Interviewer: The target is protein ElaA from Alteromonadales: MEMQWSELAFNALSVDELYELLKLRVDIFVVEQNCPYPELDEKDRHSETRHLLGRNPLGDIVAYARVLAPGVSYPEVSIGRVAVAEQARGVGVAHQLMQESIKLAKQYWPNENIQLGGQEYLQSFYQKLGFEPVSEVYLEDGIPHLDMLYKTGK

The starting design is a 67-residue minibinder: QRVLTPEEEAERELYKPTARHIEDSMRDLRQRRDRLRGYPSPAKLRGIERKIERFQARYDEITRELQ

Predicted complex (target, then binder):
């Protein structure tokens, strides 16, 4: 799918962009996954947080990831809230989203490794992108996860 | 007392924002851990403690030359 990628600080998001990205996150992580939890956190508003948006040709936000400065969620830079709208799945968008997320992390923190906590069943997907498992499997809200590390090549 | 080289001083300045983030993150995690006292999920508690250990290790690494 042809995608338009942009990255923004919290203060640069328009009200409509903020609403759309949060709706995408809540629709996936709370509603679709049937997991009631406080999905909005204060990490969205950290000045160094980068909000990565992926728009389809119609201009709809259908892909999102959040890139956090080192020390905020992990000692490393972290990628989280990785979300692809149902209508944009199965056509390579998730792979593009992760490539853009890694590029963005390297742009802002070129001397830092990159961490994520991924659902266990996606381990092979993250490994093909260059991530390695670095923890045992753990439960996050009842769902198996593991920590995955991308070494930035220094 | 050890005098830092210019390169060590530059590295310390580079990581000051990261050190502050780690301090805040460890404080939050310790508060979460304390609220989980008596929590029946040992895996969740172990996960929090492991995160604290990783933050502390990185903090010690980037601040060990401040003396």
């Amino acid at each position: 799918m042809e995608m338009q990628w942009s990255e923004l600080a919290f203060n640069a998001l328009s009200v409509d962009e903020l609403y759309e990205l949060l709706k995408l996150r809540v629709d996936i992580f709370v509603v679709e996954q049937n997991c009631p939890y406080p999905e909005l956190d204060e990490k969205d508003r950290h000045s160094e947080t980068r909000h990565l948006l992926g728009r389809n040709p119609l201009g709809d936000i259908v892909a999102y990831a959040r890139v956090l400065a080192p020390g905020v969620s992990y000692p490393e830079v972290s990628i989280g809230r990785v979300a692809v709208a149902e209508q944009a799945r199965g056509v390579g968008v998730a792979h593009q989203l992760m490539q853009e997320s890694i590029k963005l992390a390297k742009q802002y923190w070129p001397n830092e490794n990159i961490q994520l906590g991924g659902q266990e069943y996606l381990q092979s997907f993250y490994q093909k992108l260059g991530f390695e498992p670095v923890s045992e499997v753990y439960l996050e809200d009842g769902i198996p996860h593991l920590d995955m590390l991308y070494k930035t090549g220094k | 007392q050890r005098v830092l080289t210019p390169e060590e001083e530059a590295e310390r300045e580079l990581y000051k924002p990261t050190a502050r983030h780690i301090e805040d993150s460890m404080r939050d995690l310790r508060q979460r851990r304390d609220r989980l006292r008596g929590y029946p999920s040992p895996a969740k508690l172990r996960g929090i403690e492991r995160k604290i250990e990783r933050f502390q290790a990185r903090y010690d690494e980037i601040t060990r030359e401040l003396q």

Where does it sit?

Designer: Mainly on the target loop from Pro70 to Glu76, with target Glu48 and Glu112 nearby. The binder's first helix presents Thr18, His21 and Ser25, and its second presents Arg54, Phe55 and Arg58. All structures and binding outcomes here are computed, not measured.

Interviewer: Call the best design so far the template. Would the first step, Arg58His, count as affinity-maturing?

Designer: No, it sharply erodes predicted affinity. Arg58 lies against target Pro75 and forms a salt bridge with Glu112. The histidine variant has no reliable placement, perhaps because a shorter, mostly neutral side chain cannot keep that bridge.

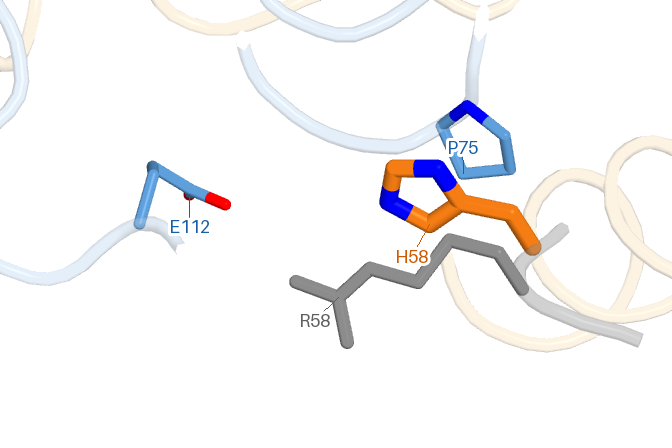
Arg58His near target Pro75 and Glu112, with the old side chain gray, the new one orange and target residues blue. These views use one predicted model apiece and draw its polar contacts as dashes; only those that persist from model to model count as bonds in the text.

Interviewer: Verdict on Tyr15Asn+Thr18Gly?

Designer: Detrimental, as modelled. On the first helix, Tyr15 grazes target Glu112 and Thr18 rests on Pro70; afterwards the docking is uncertain. Glycine removes a packing surface and may destabilize the helix, but neither swap can be blamed alone.

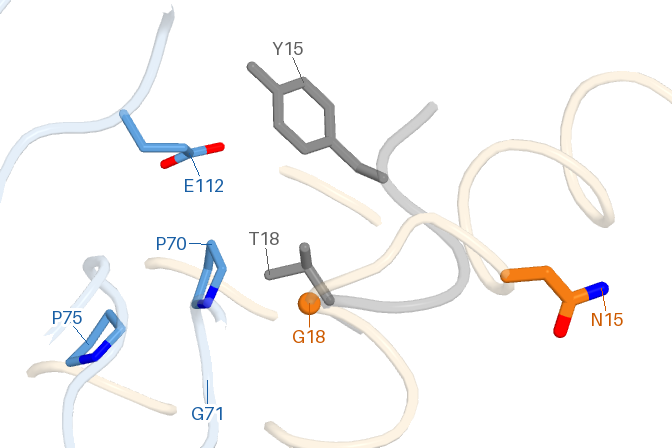
Tyr15Asn+Thr18Gly with target Pro70, Gly71, Pro75 and Glu112.

Interviewer: Is Phe55Ile a gain-of-affinity swap?

Designer: No, it greatly reduces predicted affinity. Phe55 nestles against target Gly71, Tyr74 and Pro75, and the variant finds no convincing fit. Isoleucine is hydrophobic too, so the flat ring's shape probably matters.

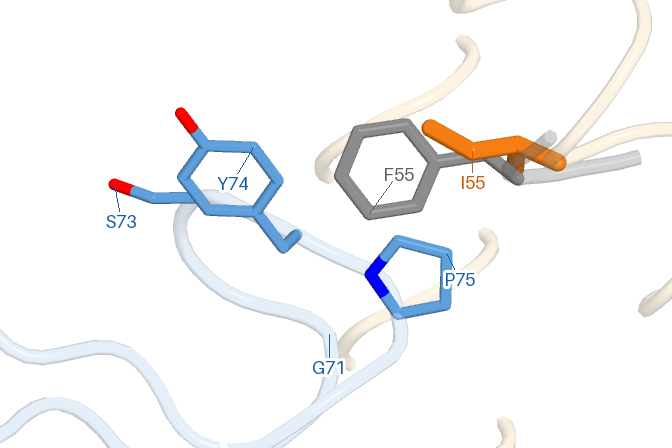
Phe55Ile overlaid on the template's pose, with target Gly71, Tyr74 and Pro75.

Interviewer: In the model, does Phe55Tyr tighten or loosen the complex?

Designer: It loosens it severely, leaving no dependable pose. Tyrosine keeps the ring but adds a hydroxyl, which may crowd the target loop or be buried without a partner.

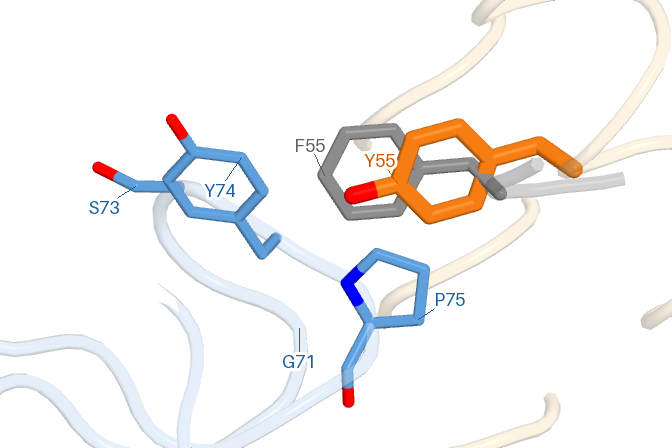
Phe55Tyr overlaid on the template's pose, with target Gly71, Ser73, Tyr74 and Pro75.

Interviewer: True or false: Arg54Pro would outperform the template.

Designer: False, it is expected to underperform. Arg54 leans on target Pro75 and pairs with Glu76, while the variant cannot be placed with confidence. Proline lacks a backbone amide hydrogen and probably disturbs the second helix.

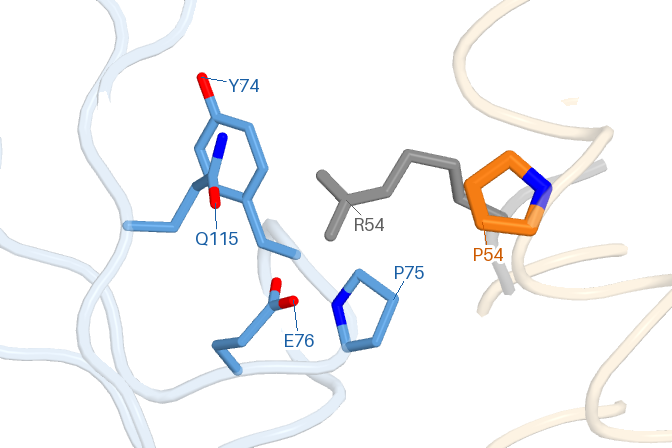
Arg54Pro overlaid on the template's pose, with target Pro75 and Glu76.

Interviewer: Would Ile22Val mature affinity?

Designer: No, predicted affinity falls. Ile22, on the first helix, only brushes target Gly71, yet removing a methyl group leaves the docking unresolved. That faint contact doesn't explain the loss.

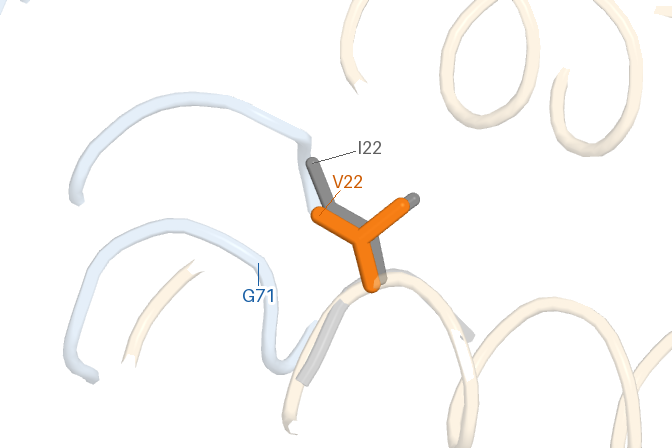
Ile22Val beside target Gly71.

Interviewer: Your verdict on Ser25Tyr?

Designer: Detrimental in the prediction. Ser25 hydrogen-bonds to the backbone of target Gly71 and Val72. With tyrosine no clear binding mode emerges; its bulk plausibly prevents the close approach that serine allows.

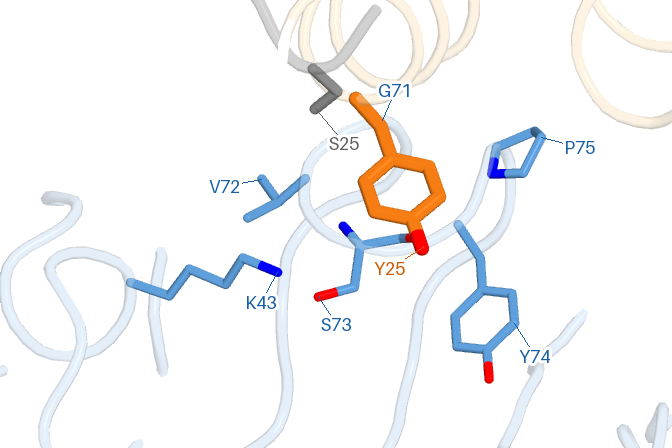
Ser25Tyr overlaid on the template's pose, with target Gly71, Val72 and Ser73.

Interviewer: Does Arg54Gln gain affinity?

Designer: No, computed affinity is about unchanged. Glutamine keeps the packing against target Pro75 but gives up the Glu76 salt bridge, suggesting that bridge is dispensable. The starting design remains the template.

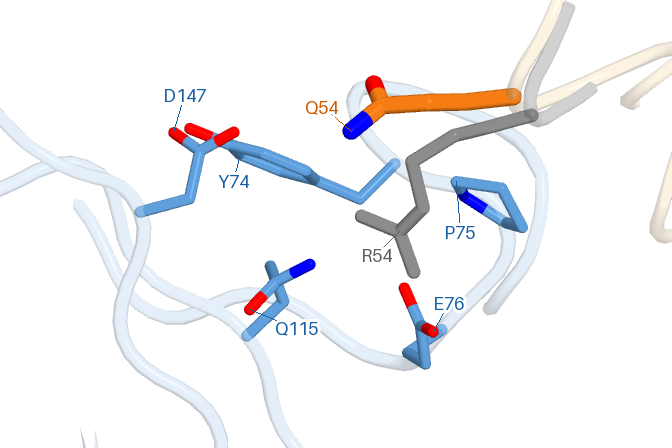
Arg54Gln with target Pro75, Glu76 and Asp147.

Interviewer: Does His21Asn tighten or loosen the modelled complex?

Designer: It tightens it, and joins the template. His21 hydrogen-bonds to target Glu48 and sits against Gly71 and Val72. Asparagine preserves all that and adds hydrogen bonds to target His46 and the Pro70 backbone. Its compact amide, both donor and acceptor, seems to suit this polar spot. Elsewhere, binder Arg54 picks up a salt bridge with target Asp147.

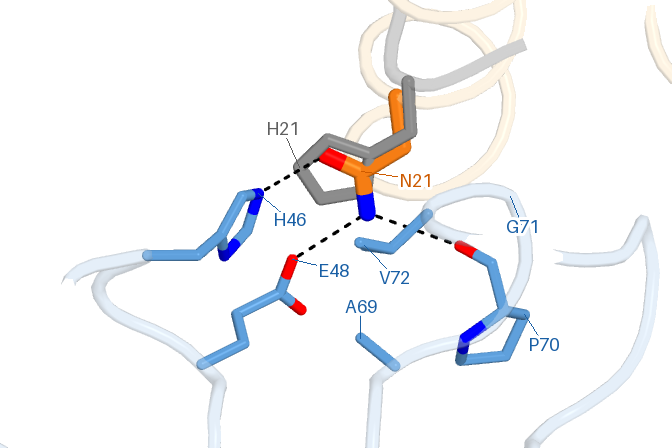
His21Asn among target His46, Glu48, Pro70, Gly71 and Val72.

Interviewer: True or false: adding Pro17Ser would beat that template.

Designer: True, it is predicted to bind better, and it carries forward. Pro17 hardly reaches target Glu48, whereas serine hydrogen-bonds to it. Removing proline may also steady the first helix.

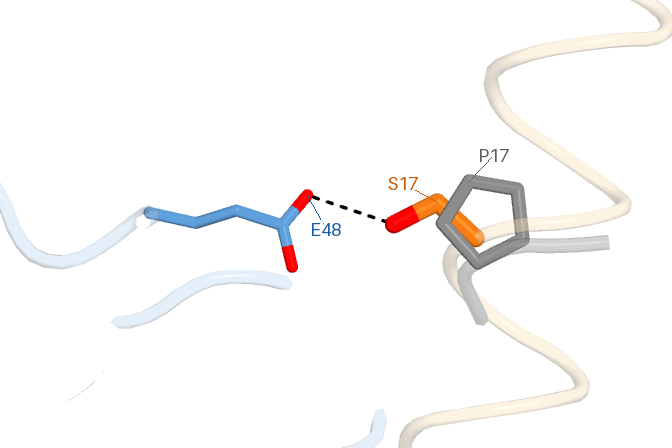
Pro17Ser beside target Glu48.

Interviewer: Would Phe55Thr be an affinity-maturing step?

Designer: No, modelled affinity drops steeply. In this template the ring covers target Gly71, Ser73, Tyr74 and Pro75. Small, polar threonine presumably cannot fill that space, and the binder's position becomes uncertain.

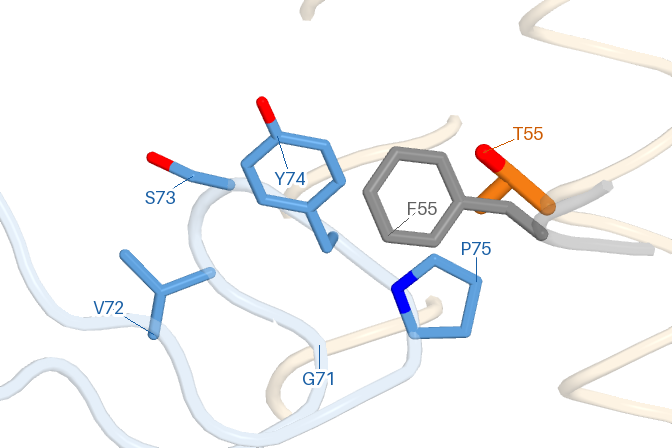
Phe55Thr overlaid on the template's pose, with target Gly71 through Pro75.

Interviewer: Verdict on Arg54His?

Designer: Strongly detrimental, by prediction. The binder adopts a different pose, with histidine against target Tyr138 instead of Pro75 and Glu76. Since glutamine is tolerated, lost charge alone is an unlikely cause; the ring may fit poorly where a flexible chain does well.

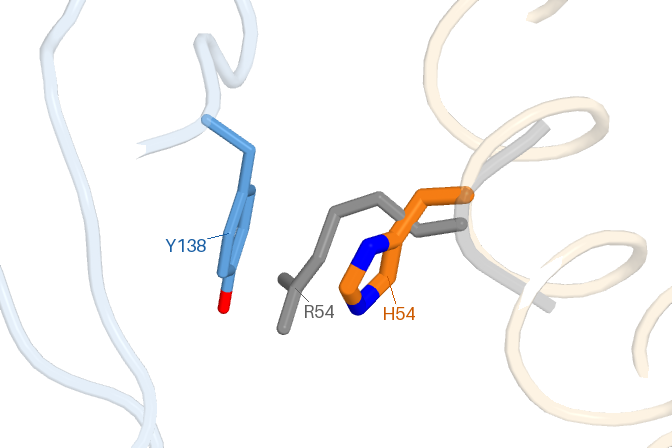
Arg54His near target Tyr138, with the old binder overlaid on the new pose.

Interviewer: Is Arg54Lys a gain-of-affinity swap?

Designer: No, predicted affinity stays roughly level, so the template keeps arginine. Lysine only skims target Pro75 and Asp147 and makes no bridge to Glu76, again suggesting that pairing contributes little.

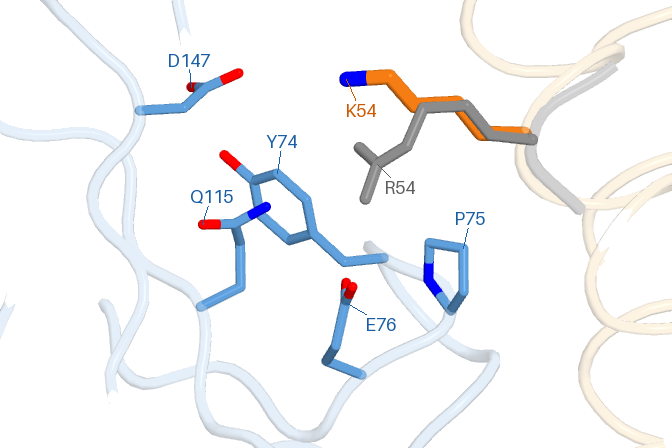
Arg54Lys with target Pro75, Glu76 and Asp147.

Interviewer: Does Leu14Arg+Gly47Arg tighten or loosen the complex?

Designer: It tightens the modelled complex, and both swaps enter the template. On the first helix, Leu14 makes glancing contact with target Tyr108 and Trp109, while Arg14 settles against Pro110. On the second, Gly47 has no steady partner, while Arg47 lies on target Tyr138. Arginine's long chain offers reach and packing surface, and favors a helix more than glycine does, but the credit cannot be divided.

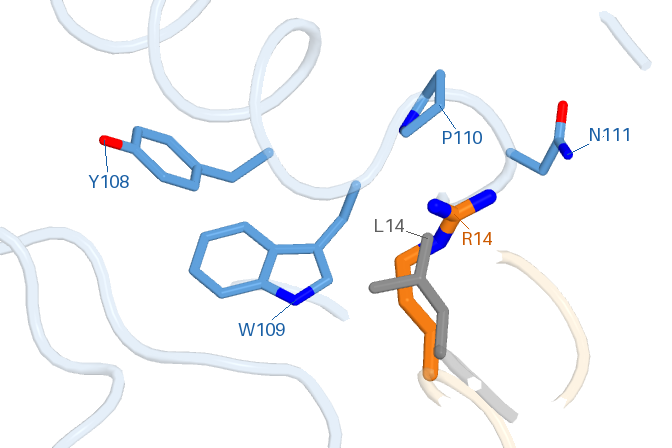
Leu14Arg with target Tyr108, Trp109, Pro110 and Asn111.

Interviewer: True or false: Leu36Gly would outperform the template.

Designer: True, computed binding improves, and the swap stays. Position 36 is in the binder's loop, with no lasting target contact before or after. Elsewhere, binder Lys44 gains a salt bridge with target Glu140. Glycine might ease the turn between the helices, but any such effect is indirect.

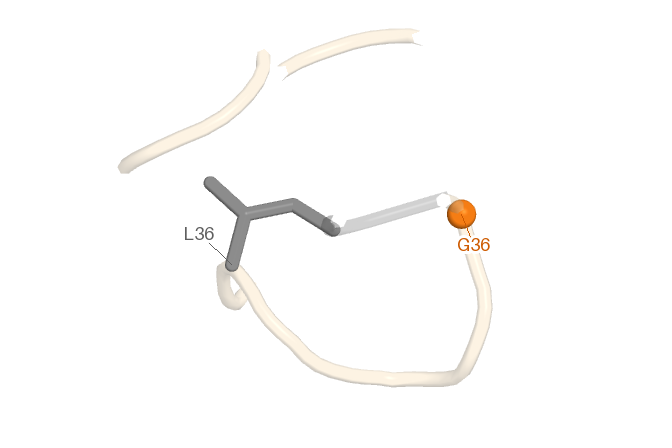
Leu36Gly, with no target residue close enough to draw.

Interviewer: Would Thr18Glu+Ala43Gln mature affinity?

Designer: No, it erodes predicted affinity. Glu18 still rests on target Pro70 but brings a negative charge close to Glu112. On the second helix, Gln43 reaches target Tyr138, where alanine has no steady contact. Meanwhile, binder Glu11, Arg14 and Lys44 lose their respective contacts with target Asn111, Pro110 and Glu140. Charge repulsion is a plausible cause, though neither swap is isolated.

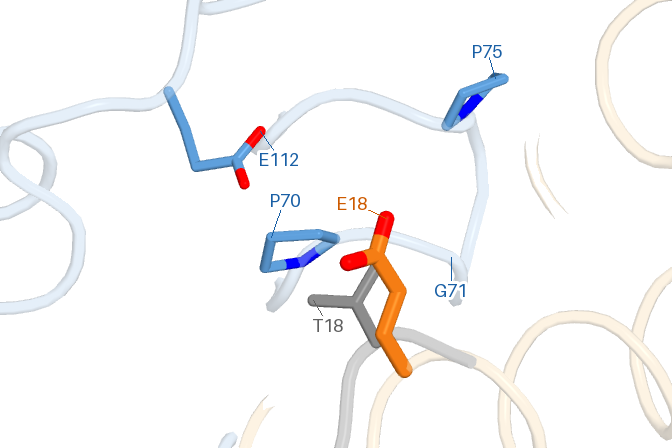
Thr18Glu with target Pro70, Gly71, Pro75 and Glu112.

Interviewer: Which design ranks highest overall?

Designer: The one carrying Leu14Arg+Pro17Ser+His21Asn+Leu36Gly+Gly47Arg. It has a confidently modelled interface and is predicted to bind far better than the start.

Its sequence is: QRVLTPEEEAERERYKSTARNIEDSMRDLRQRRDRGRGYPSPAKLRRIERKIERFQARYDEITRELQ

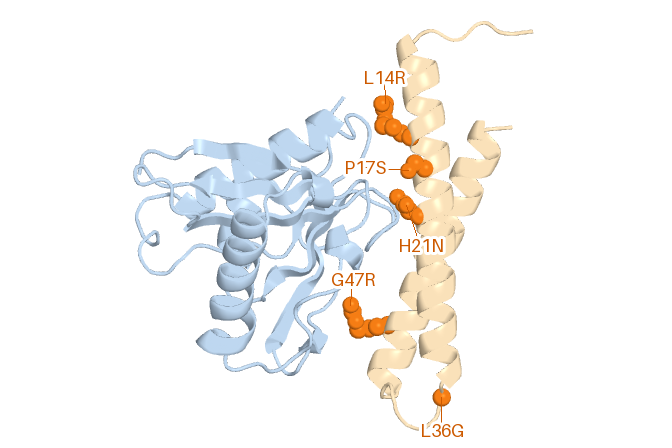
The whole final complex, target pale blue and binder pale orange, with side chains that differ from the start as orange spheres.

Interviewer: What does this target want from a binder?

Designer: The predictions favor a close fit around the target's Pro70 to Pro75 stretch. On the binder's second helix, that means phenylalanine at 55 and arginine at 58, reaching target Glu112. Position 54 accepts long, flexible arginine, lysine or glutamine.

On the first helix, they favor small hydrogen-bonding side chains: Ser17 and Asn21 toward target Glu48, and Asn21 and Ser25 toward the target loop's backbone, with Thr18 and Ile22 retained. Further out, they favor the arginine pair at 14 and 47 for added packing, and glycine at 36 in the binder's loop.

They disfavor isoleucine, threonine or even tyrosine at 55, histidine at 54 or 58, proline at 17 or 54, valine at 22 and a bulky ring at 25. Glycine or an acid at 18 also looks risky, though that evidence comes only from paired swaps.